# A nanobody against a DUF2829 domain-containing protein

The surface this nanobody covers, on a DUF2829 domain-containing protein from Enterobacteriaceae, is built mainly from two helical stretches and a loop. One helix offers a cluster of leucines, the other a tyrosine among polar neighbours, and acidic side chains dot the site.

Target sequence: MDINYVYNTLENNPEMIGQREGSADFVTYEPDESEEGGVFVVNDMKGGMAPFEPSLDDLLADNWVCHA

Starting nanobody: EVQLVESGGGVVQPGGSLRLSCAASGFTFSNYGSYWYRQAAGIERELIASISTGGSTKYADSVKGRFTISRDNSENTMYLQMNSLRAEDTGLYYCVKVLIERIRGRVILEDAHWGQGTLVTVSS

Predicted structure:
Amino acid sequence: MDINYVYNTLENNPEMIGQREGSADFVTYEPDESEEGGVFVVNDMKGGMAPFEPSLDDLLADNWVCHA
Amino acid sequence: EVQLVESGGGVVQPGGSLRLSCAASGFTFSNYGSYWYRQAAGIERELIASISTGGSTKYADSVKGRFTISRDNSENTMYLQMNSLRAEDTGLYYCVKVLIERIRGRVILEDAHWGQGTLVTVSS
């Protein structure tokens, strides 16, 4: 699936994660009440977290999956 | 029909230089970001250079100081000047034009166009 599938799935199911096949990094969604809505966060396996700023590779990828 | 056509590839000795061009036709890309990728056999493609709509440039560490991206919007063309070439620079070089939007904390790809690639071989 593409990155839009991740955005839509996580916004509707905030407990899920988005991940590219073969990547250890994963994307979560943190809802908030601001006018911007929530934020997407990229997570590594060591507990590092940053705002999700997709690379061009991420934007062009078709190997996104979502799971619980 | 929209087309991006790369040219300027060829065979060159180590330490040599090449200048790649990416000419766009059938569409005006003034609001698109412009990118060069390369792919050597058996290796994942690598983003090597970018130029934003505002003219900001970025480079992969593997090419910093040796490669320069530029563009000429009046000719709908972008360029990659490659100096001090090494054997590991051998590969197929692609240009990409993309339109990105930011909507409510999302970064989305509105549109993307790829060229067919031009081959660069660095060999003695």

Residues are numbered sequentially along each chain, not by an antibody scheme. Every structure and binding outcome here comes from computation rather than measurement.

The nanobody initially makes most of its contacts through CDR3, its third binding loop. Its Val98, Ile100 and Leu109 cover the target's Leu56, Leu59 and Leu60, joined by Tyr35 from CDR1 and Tyr37 and Trp114 from the framework. Binder residues 106 to 108 run past target Tyr7, while binder Arg102 pairs with target Glu53.

Each mutant carries substitutions in the binder and is compared with the incumbent, the best design so far. They carry forward only if that mutant becomes the incumbent.

## CDR3 and the target helices

What does Arg104→Gly + Leu109→Phe do?

Result: Predicted binding is much weaker. Leu109 rests on target Leu59 and Leu60 in the incumbent, while Arg104 only grazes target Glu36. The mutant cannot be placed reliably. Phenylalanine may crowd the leucines, or glycine may loosen the loop.

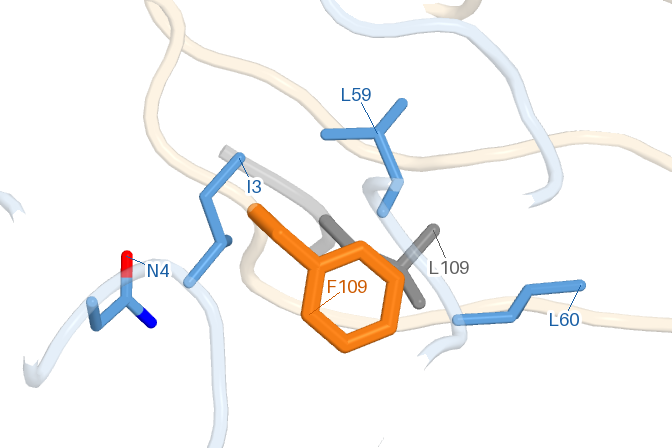
Leu109→Phe near target Leu59 and Leu60, with the old side chain gray, the new one orange and target residues blue. Only one of the repeated predictions is pictured each time, with dashes for its possible hydrogen bonds; only those that persist from model to model count as bonds in the text.

How does Arg106→Gly + Leu109→Val fare?

Result: Far weaker binding is predicted. Arg106 lies against target Tyr7, hydrogen-bonds to Asn8 and forms a salt bridge with Glu11. Glycine has no side chain for these jobs, and valine has less reach than leucine. No dependable model shows which loss matters more.

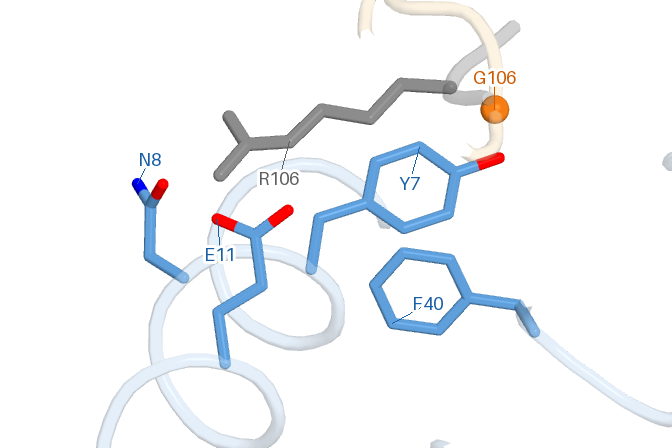
Arg106→Gly beside target Tyr7, Asn8 and Glu11.

What about Arg102→Tyr + Arg106→Ser?

Result: Predicted binding weakens sharply, leaving the mutant's placement uncertain. The arginines pair with target Glu53 and Glu11 respectively, and neutral replacements cannot form those salt bridges.

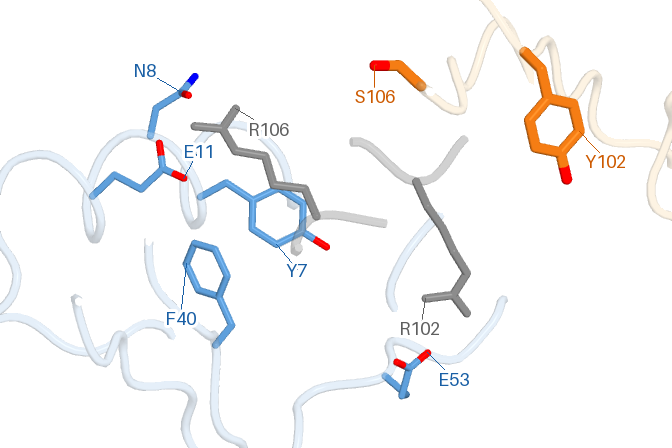
Arg102→Tyr + Arg106→Ser laid onto the incumbent's pose, near target Tyr7, Glu11 and Glu53.

## In and around the Tyr7 contact

Does Thr53→Asn + Glu110→Lys change anything?

Result: Predicted binding is about the same, so the incumbent stays. Neither binder position, in CDR2 and CDR3 respectively, touches the target consistently before or after, which may be why even a charge reversal is tolerated.

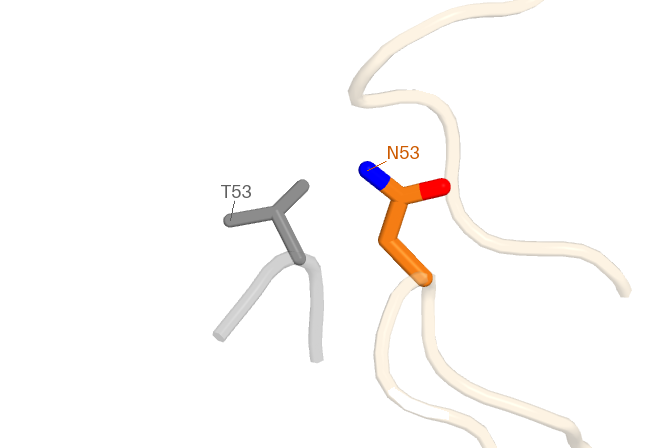
Thr53→Asn in the binder, with no target residue close enough to draw.

Where does Val107→Ala + Glu110→Gln + Asp111→Glu lead?

Result: The prediction is weaker binding, with no reliable pose. Of the original residues, only Val107 holds steady contacts: a backbone hydrogen bond to target Tyr7 and packing against Pro54 and Leu59. Alanine may be too small to cover that patch.

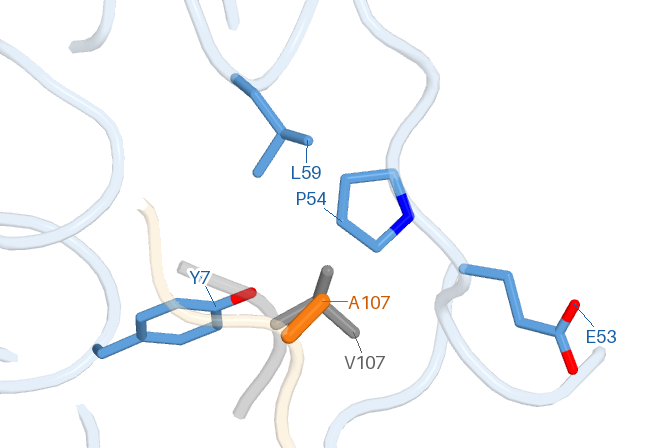
Val107→Ala among target Tyr7, Pro54 and Leu59.

What happens with Asn31→Ser + Val107→Pro?

Result: Predicted binding is essentially unchanged, and neither substitution is kept. Proline, similar to valine in size, preserves the packing on target Pro54 and Leu59 and the backbone bond to Tyr7. Binder position 31 has no lasting contact either way.

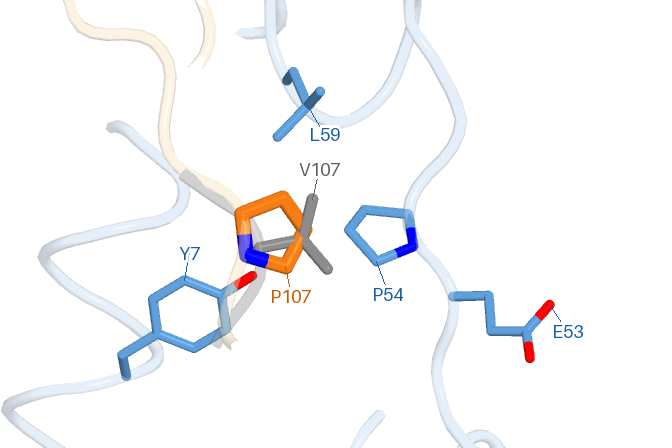
Val107→Pro among target Tyr7, Pro54 and Leu59.

And Arg106→Pro + Ile108→Leu?

Result: Binding is predicted to be weaker. Both original residues lean on target Tyr7, and proline cannot reproduce arginine's polar links to target Asn8 and Glu11. That is a plausible cost, although the new contacts are unresolved.

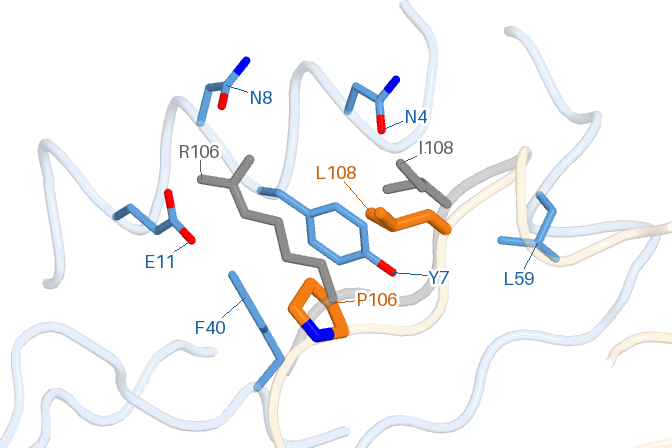
Arg106→Pro + Ile108→Leu near target Tyr7, Asn8 and Glu11.

## The leucine patch

What comes of Tyr35→Val + Arg106→Ile?

Result: Predicted binding is far weaker, and no convincing complex emerges. Valine shortens a side chain that reaches target Leu56, while isoleucine removes the charge facing target Glu11. Either could be responsible.

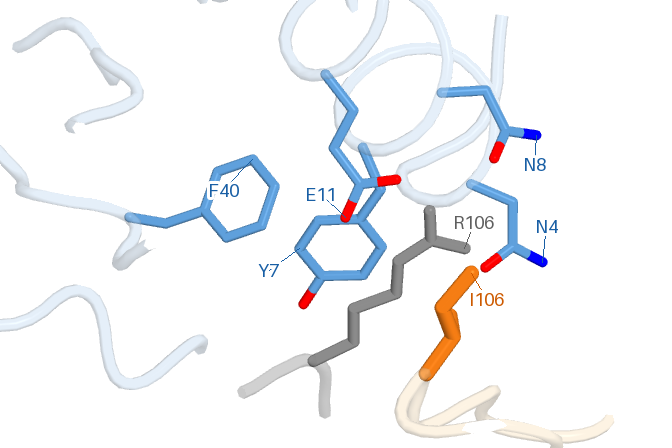
Arg106→Ile laid onto the incumbent's pose, beside target Tyr7, Asn8 and Glu11.

How does Tyr35→Trp + Arg102→Phe + Leu109→Phe compare?

Result: Much weaker binding is predicted. Bulkier groups replace those resting on the target's leucines, and the charge paired with target Glu53 disappears. Crowding is possible, but the model is too uncertain to show it.

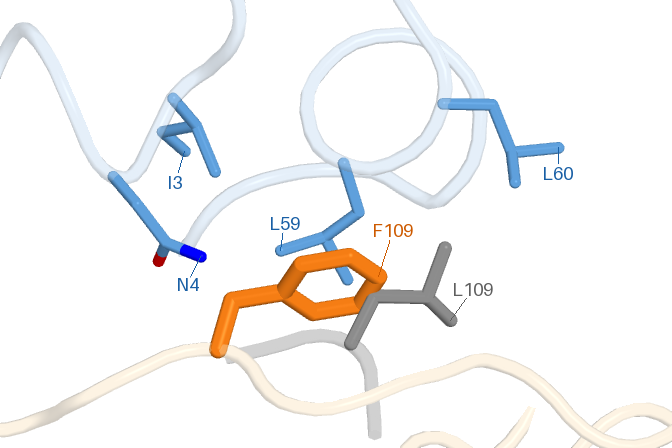
Leu109→Phe near target Ile3, Asn4, Leu59 and Leu60.

What follows from Ile100→Phe + Gly105→Glu + Leu109→Glu?

Result: Predicted binding weakens greatly, without a trustworthy pose. In the incumbent, Ile100 and Leu109 both meet target Leu59, and Gly105 brushes target Phe40. Burying glutamate against leucines is generally costly, and extra negative charge probably suits this acidic target poorly.

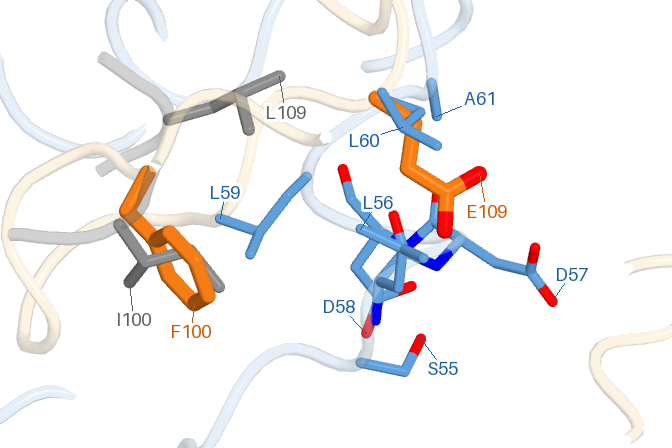
Ile100→Phe + Leu109→Glu laid onto the incumbent's pose, near target Leu56, Leu59 and Leu60.

What is the effect of Val98→Gly + Arg102→Met + Leu109→Val?

Result: This mutant's predicted binding is much weaker. The substitutions trim the side chains covering target Leu56, Leu59 and Leu60 and remove Glu53's charged partner. Lost packing may contribute, though the mutant's arrangement is unclear.

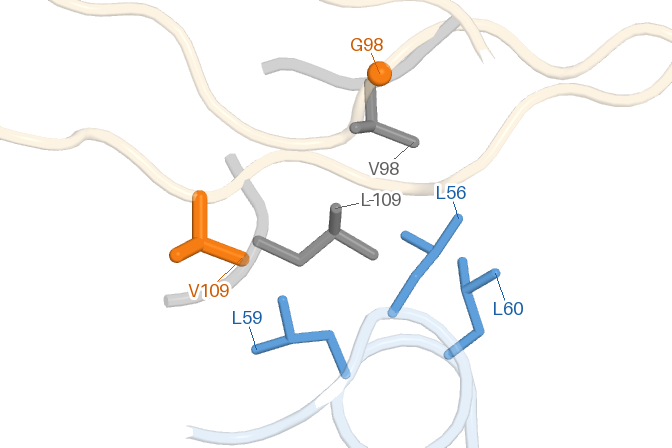
Val98→Gly + Leu109→Val laid onto the incumbent's pose, facing target Leu56, Leu59 and Leu60.

## The target loop around Pro54 and its neighbours

What does Val107→Phe + Ala112→Val do?

Result: Predicted binding is stronger, and this mutant becomes the incumbent. Phe107 keeps the backbone bond to target Tyr7 and packs against Glu53 and Pro54, where valine met Pro54 and Leu59. Binder position 112 loses its faint touch on target Leu60, and Arg102 loses its salt bridge. The ring may fit the target loop well, but neither substitution is tested alone.

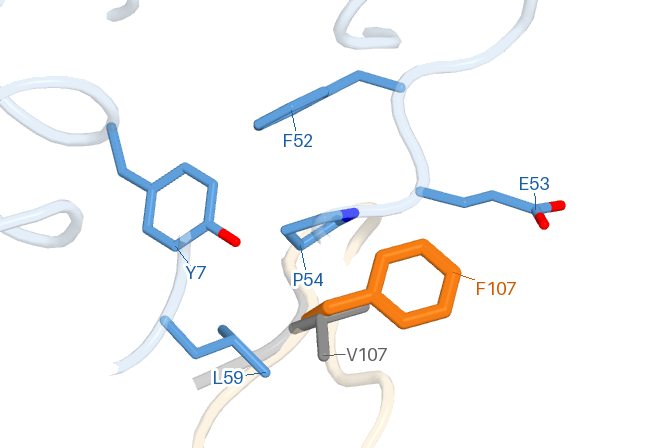
Val107→Phe beside target Tyr7, Glu53 and Pro54.

How about Val98→Leu + Phe107→Tyr + Val112→Thr?

Result: The prediction is far weaker binding. Leucine enlarges the side chain on target Leu56, tyrosine adds a hydroxyl to the ring beside target Glu53 and Pro54, and threonine replaces a residue without steady contact. With no reliable structure, the cause stays open.

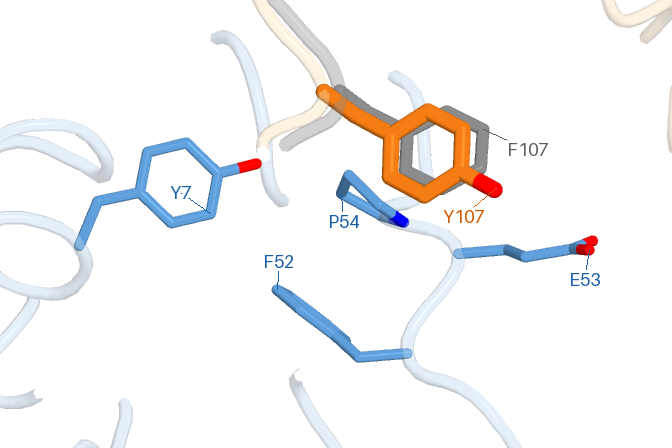
Phe107→Tyr near target Phe52, Glu53 and Pro54.

Where does Val98→Ile + Phe107→Lys land?

Result: Predicted binding is weaker. Lys107 retains the target's Tyr7 and Pro54 but trades packing on Glu53 for Leu59, and binder Arg106 loses its bond to target Asn8. Yet Ile98 and Tyr37 now reach target Leu60, binder Leu47 meets target Leu56, and Arg102's salt bridge returns. Added contacts need not mean a better fit.

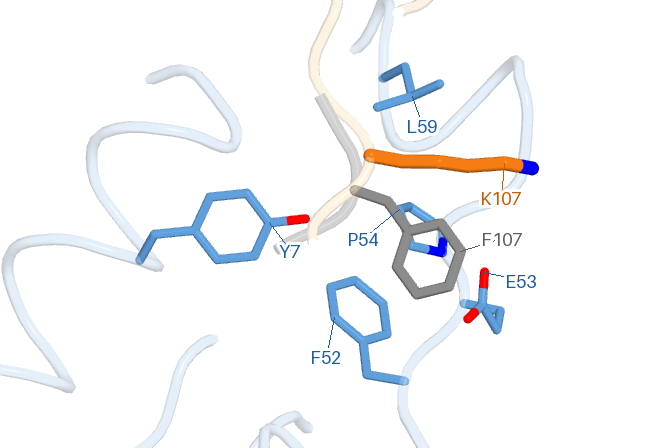
Phe107→Lys near target Tyr7, Pro54 and Leu59.

What happens with Tyr35→Met + Arg106→Ala?

Result: Binding is predicted to be much weaker, and the pose is uncertain. Methionine replaces the ring on target Leu56, while alanine lacks the length and charge that arginine brings to target Tyr7, Asn8 and Glu11.

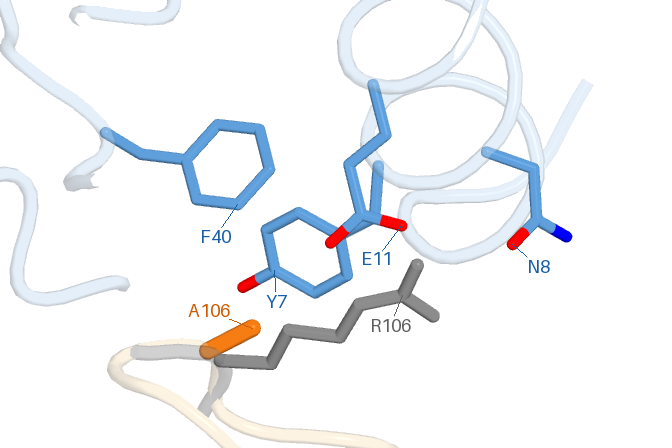
Arg106→Ala beside target Tyr7, Asn8 and Glu11.

And Ser34→Asp + Phe107→Val?

Result: Stronger predicted binding makes this the incumbent. Val107 keeps the target's Tyr7 and Pro54 but releases Glu53, which pairs with binder Arg102 again. Binder Tyr37 and Ile108 gain packing on target Leu60 and Tyr7 respectively. Position 34 has no steady contact before or after. The design now differs from the start only by Asp34 and Val112, which suggests an indirect effect, perhaps on loop shape.

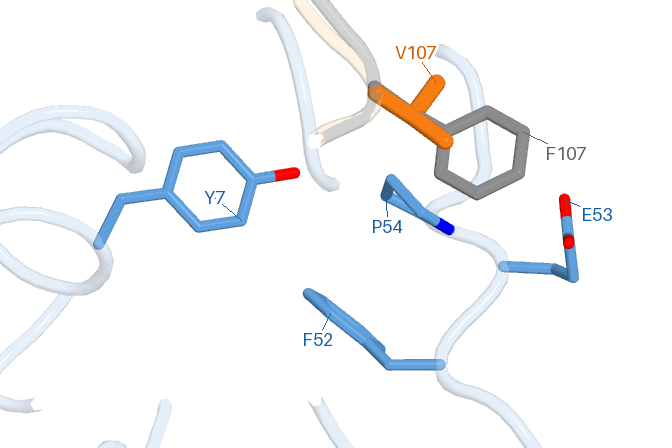
Phe107→Val beside target Tyr7, Glu53 and Pro54.

How does Gly33→Ser + Val98→Ala + Val107→Trp fare?

Result: Predicted binding is stronger, and all three substitutions carry forward. Trp107 keeps valine's contacts, adds packing on target Glu53 and hydrogen-bonds to the backbone of target Phe52, presumably through its ring NH. Ala98 still meets target Leu56, and position 33 remains without steady contact.

Elsewhere, binder Leu109 gains packing on target Leu56 and Leu60, and binder Tyr37 shifts its packing from Leu60 to Asp57. The binder loses Arg102's salt bridge and Trp114's contact with Leu60. Tryptophan is an appealing explanation, but its effect is not isolated.

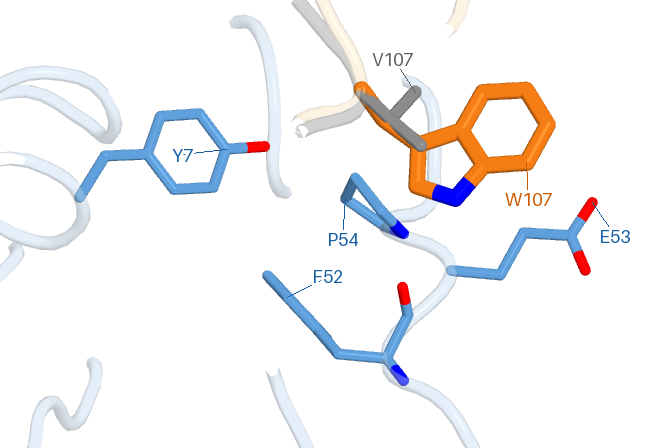
Val107→Trp among target Tyr7, Phe52, Glu53 and Pro54.

What comes of Arg104→Lys + Trp107→Lys?

Result: Weaker binding is predicted. Lys107 hydrogen-bonds to the target backbone at Pro54 instead of Phe52 and gives up packing on Glu53. Position 104 still skims target Glu36, while Ala98 leaves target Leu56. Arg102's salt bridge returns, apparently without making up the difference.

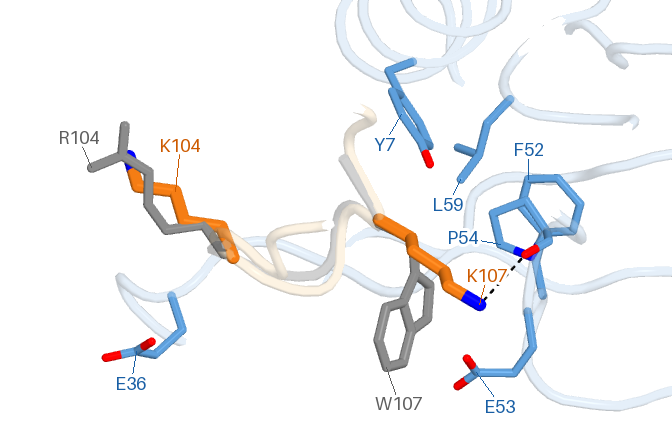
Arg104→Lys + Trp107→Lys near target Glu36, Phe52, Glu53 and Pro54.

What about Tyr35→Trp + Trp107→Phe?

Result: Predicted binding is weaker. Phe107 still covers target Glu53 and Pro54 but has no side-chain donor for the Phe52 backbone, a plausible cost. Trp35 meets target Leu56 as tyrosine does, while binder Ala98 loses that contact and Trp114 regains target Leu60.

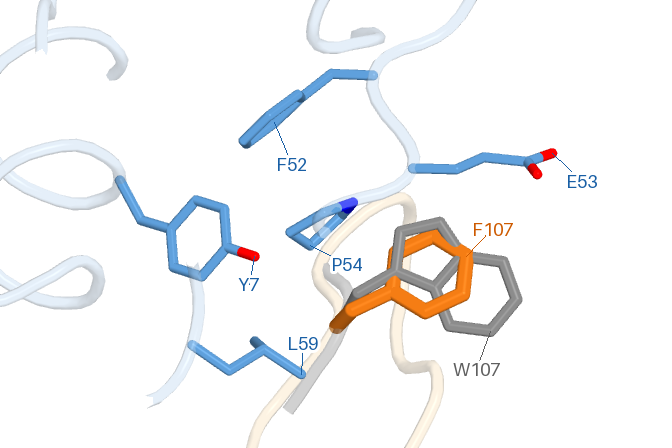
Trp107→Phe beside target Phe52, Glu53 and Pro54.

## The whole interface

The best design carries Gly33→Ser + Ser34→Asp + Val98→Ala + Val107→Trp + Ala112→Val. Its predicted binding is far stronger than the starting nanobody's, and its interface is modelled with moderate confidence.

Final nanobody: EVQLVESGGGVVQPGGSLRLSCAASGFTFSNYSDYWYRQAAGIERELIASISTGGSTKYADSVKGRFTISRDNSENTMYLQMNSLRAEDTGLYYCVKALIERIRGRWILEDVHWGQGTLVTVSS

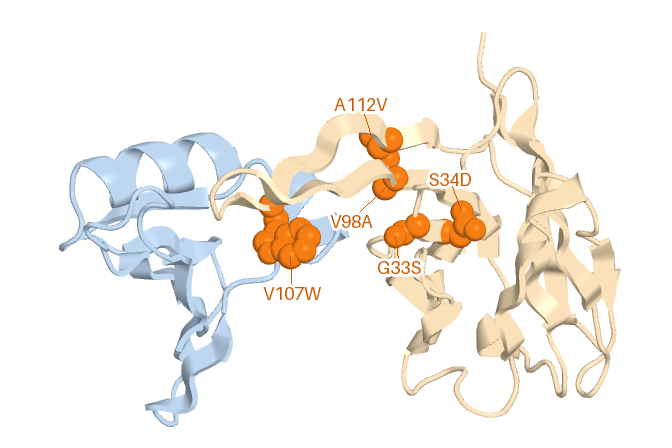
The final complex, with the target pale blue, the binder pale orange and side chains that differ from the start as orange spheres.

The predictions favor a hydrophobic cover for target Leu56, Leu59 and Leu60, supplied by binder Tyr35, Tyr37, Ala98, Ile100 and Leu109, with Tyr37 also hydrogen-bonding to target Asp57. At the other helix, they favor binder Ile108 and Arg106 against target Tyr7, with the arginine's charged tip engaging Asn8 and Glu11. Binder position 107 bonds to Tyr7 through its backbone and accepts several nonpolar side chains. The best design uses tryptophan, which combines broad packing with a hydrogen bond to the target loop. The salt bridge from binder Arg102 appears dispensable.

The same predictions argue against lysine at 107 and against replacing the binder's Tyr35, Arg106 or Leu109, though each of those changes is seen only alongside others. Above all, they favor keeping a long, positive side chain at 106 and a leucine-sized hydrophobic one at 109.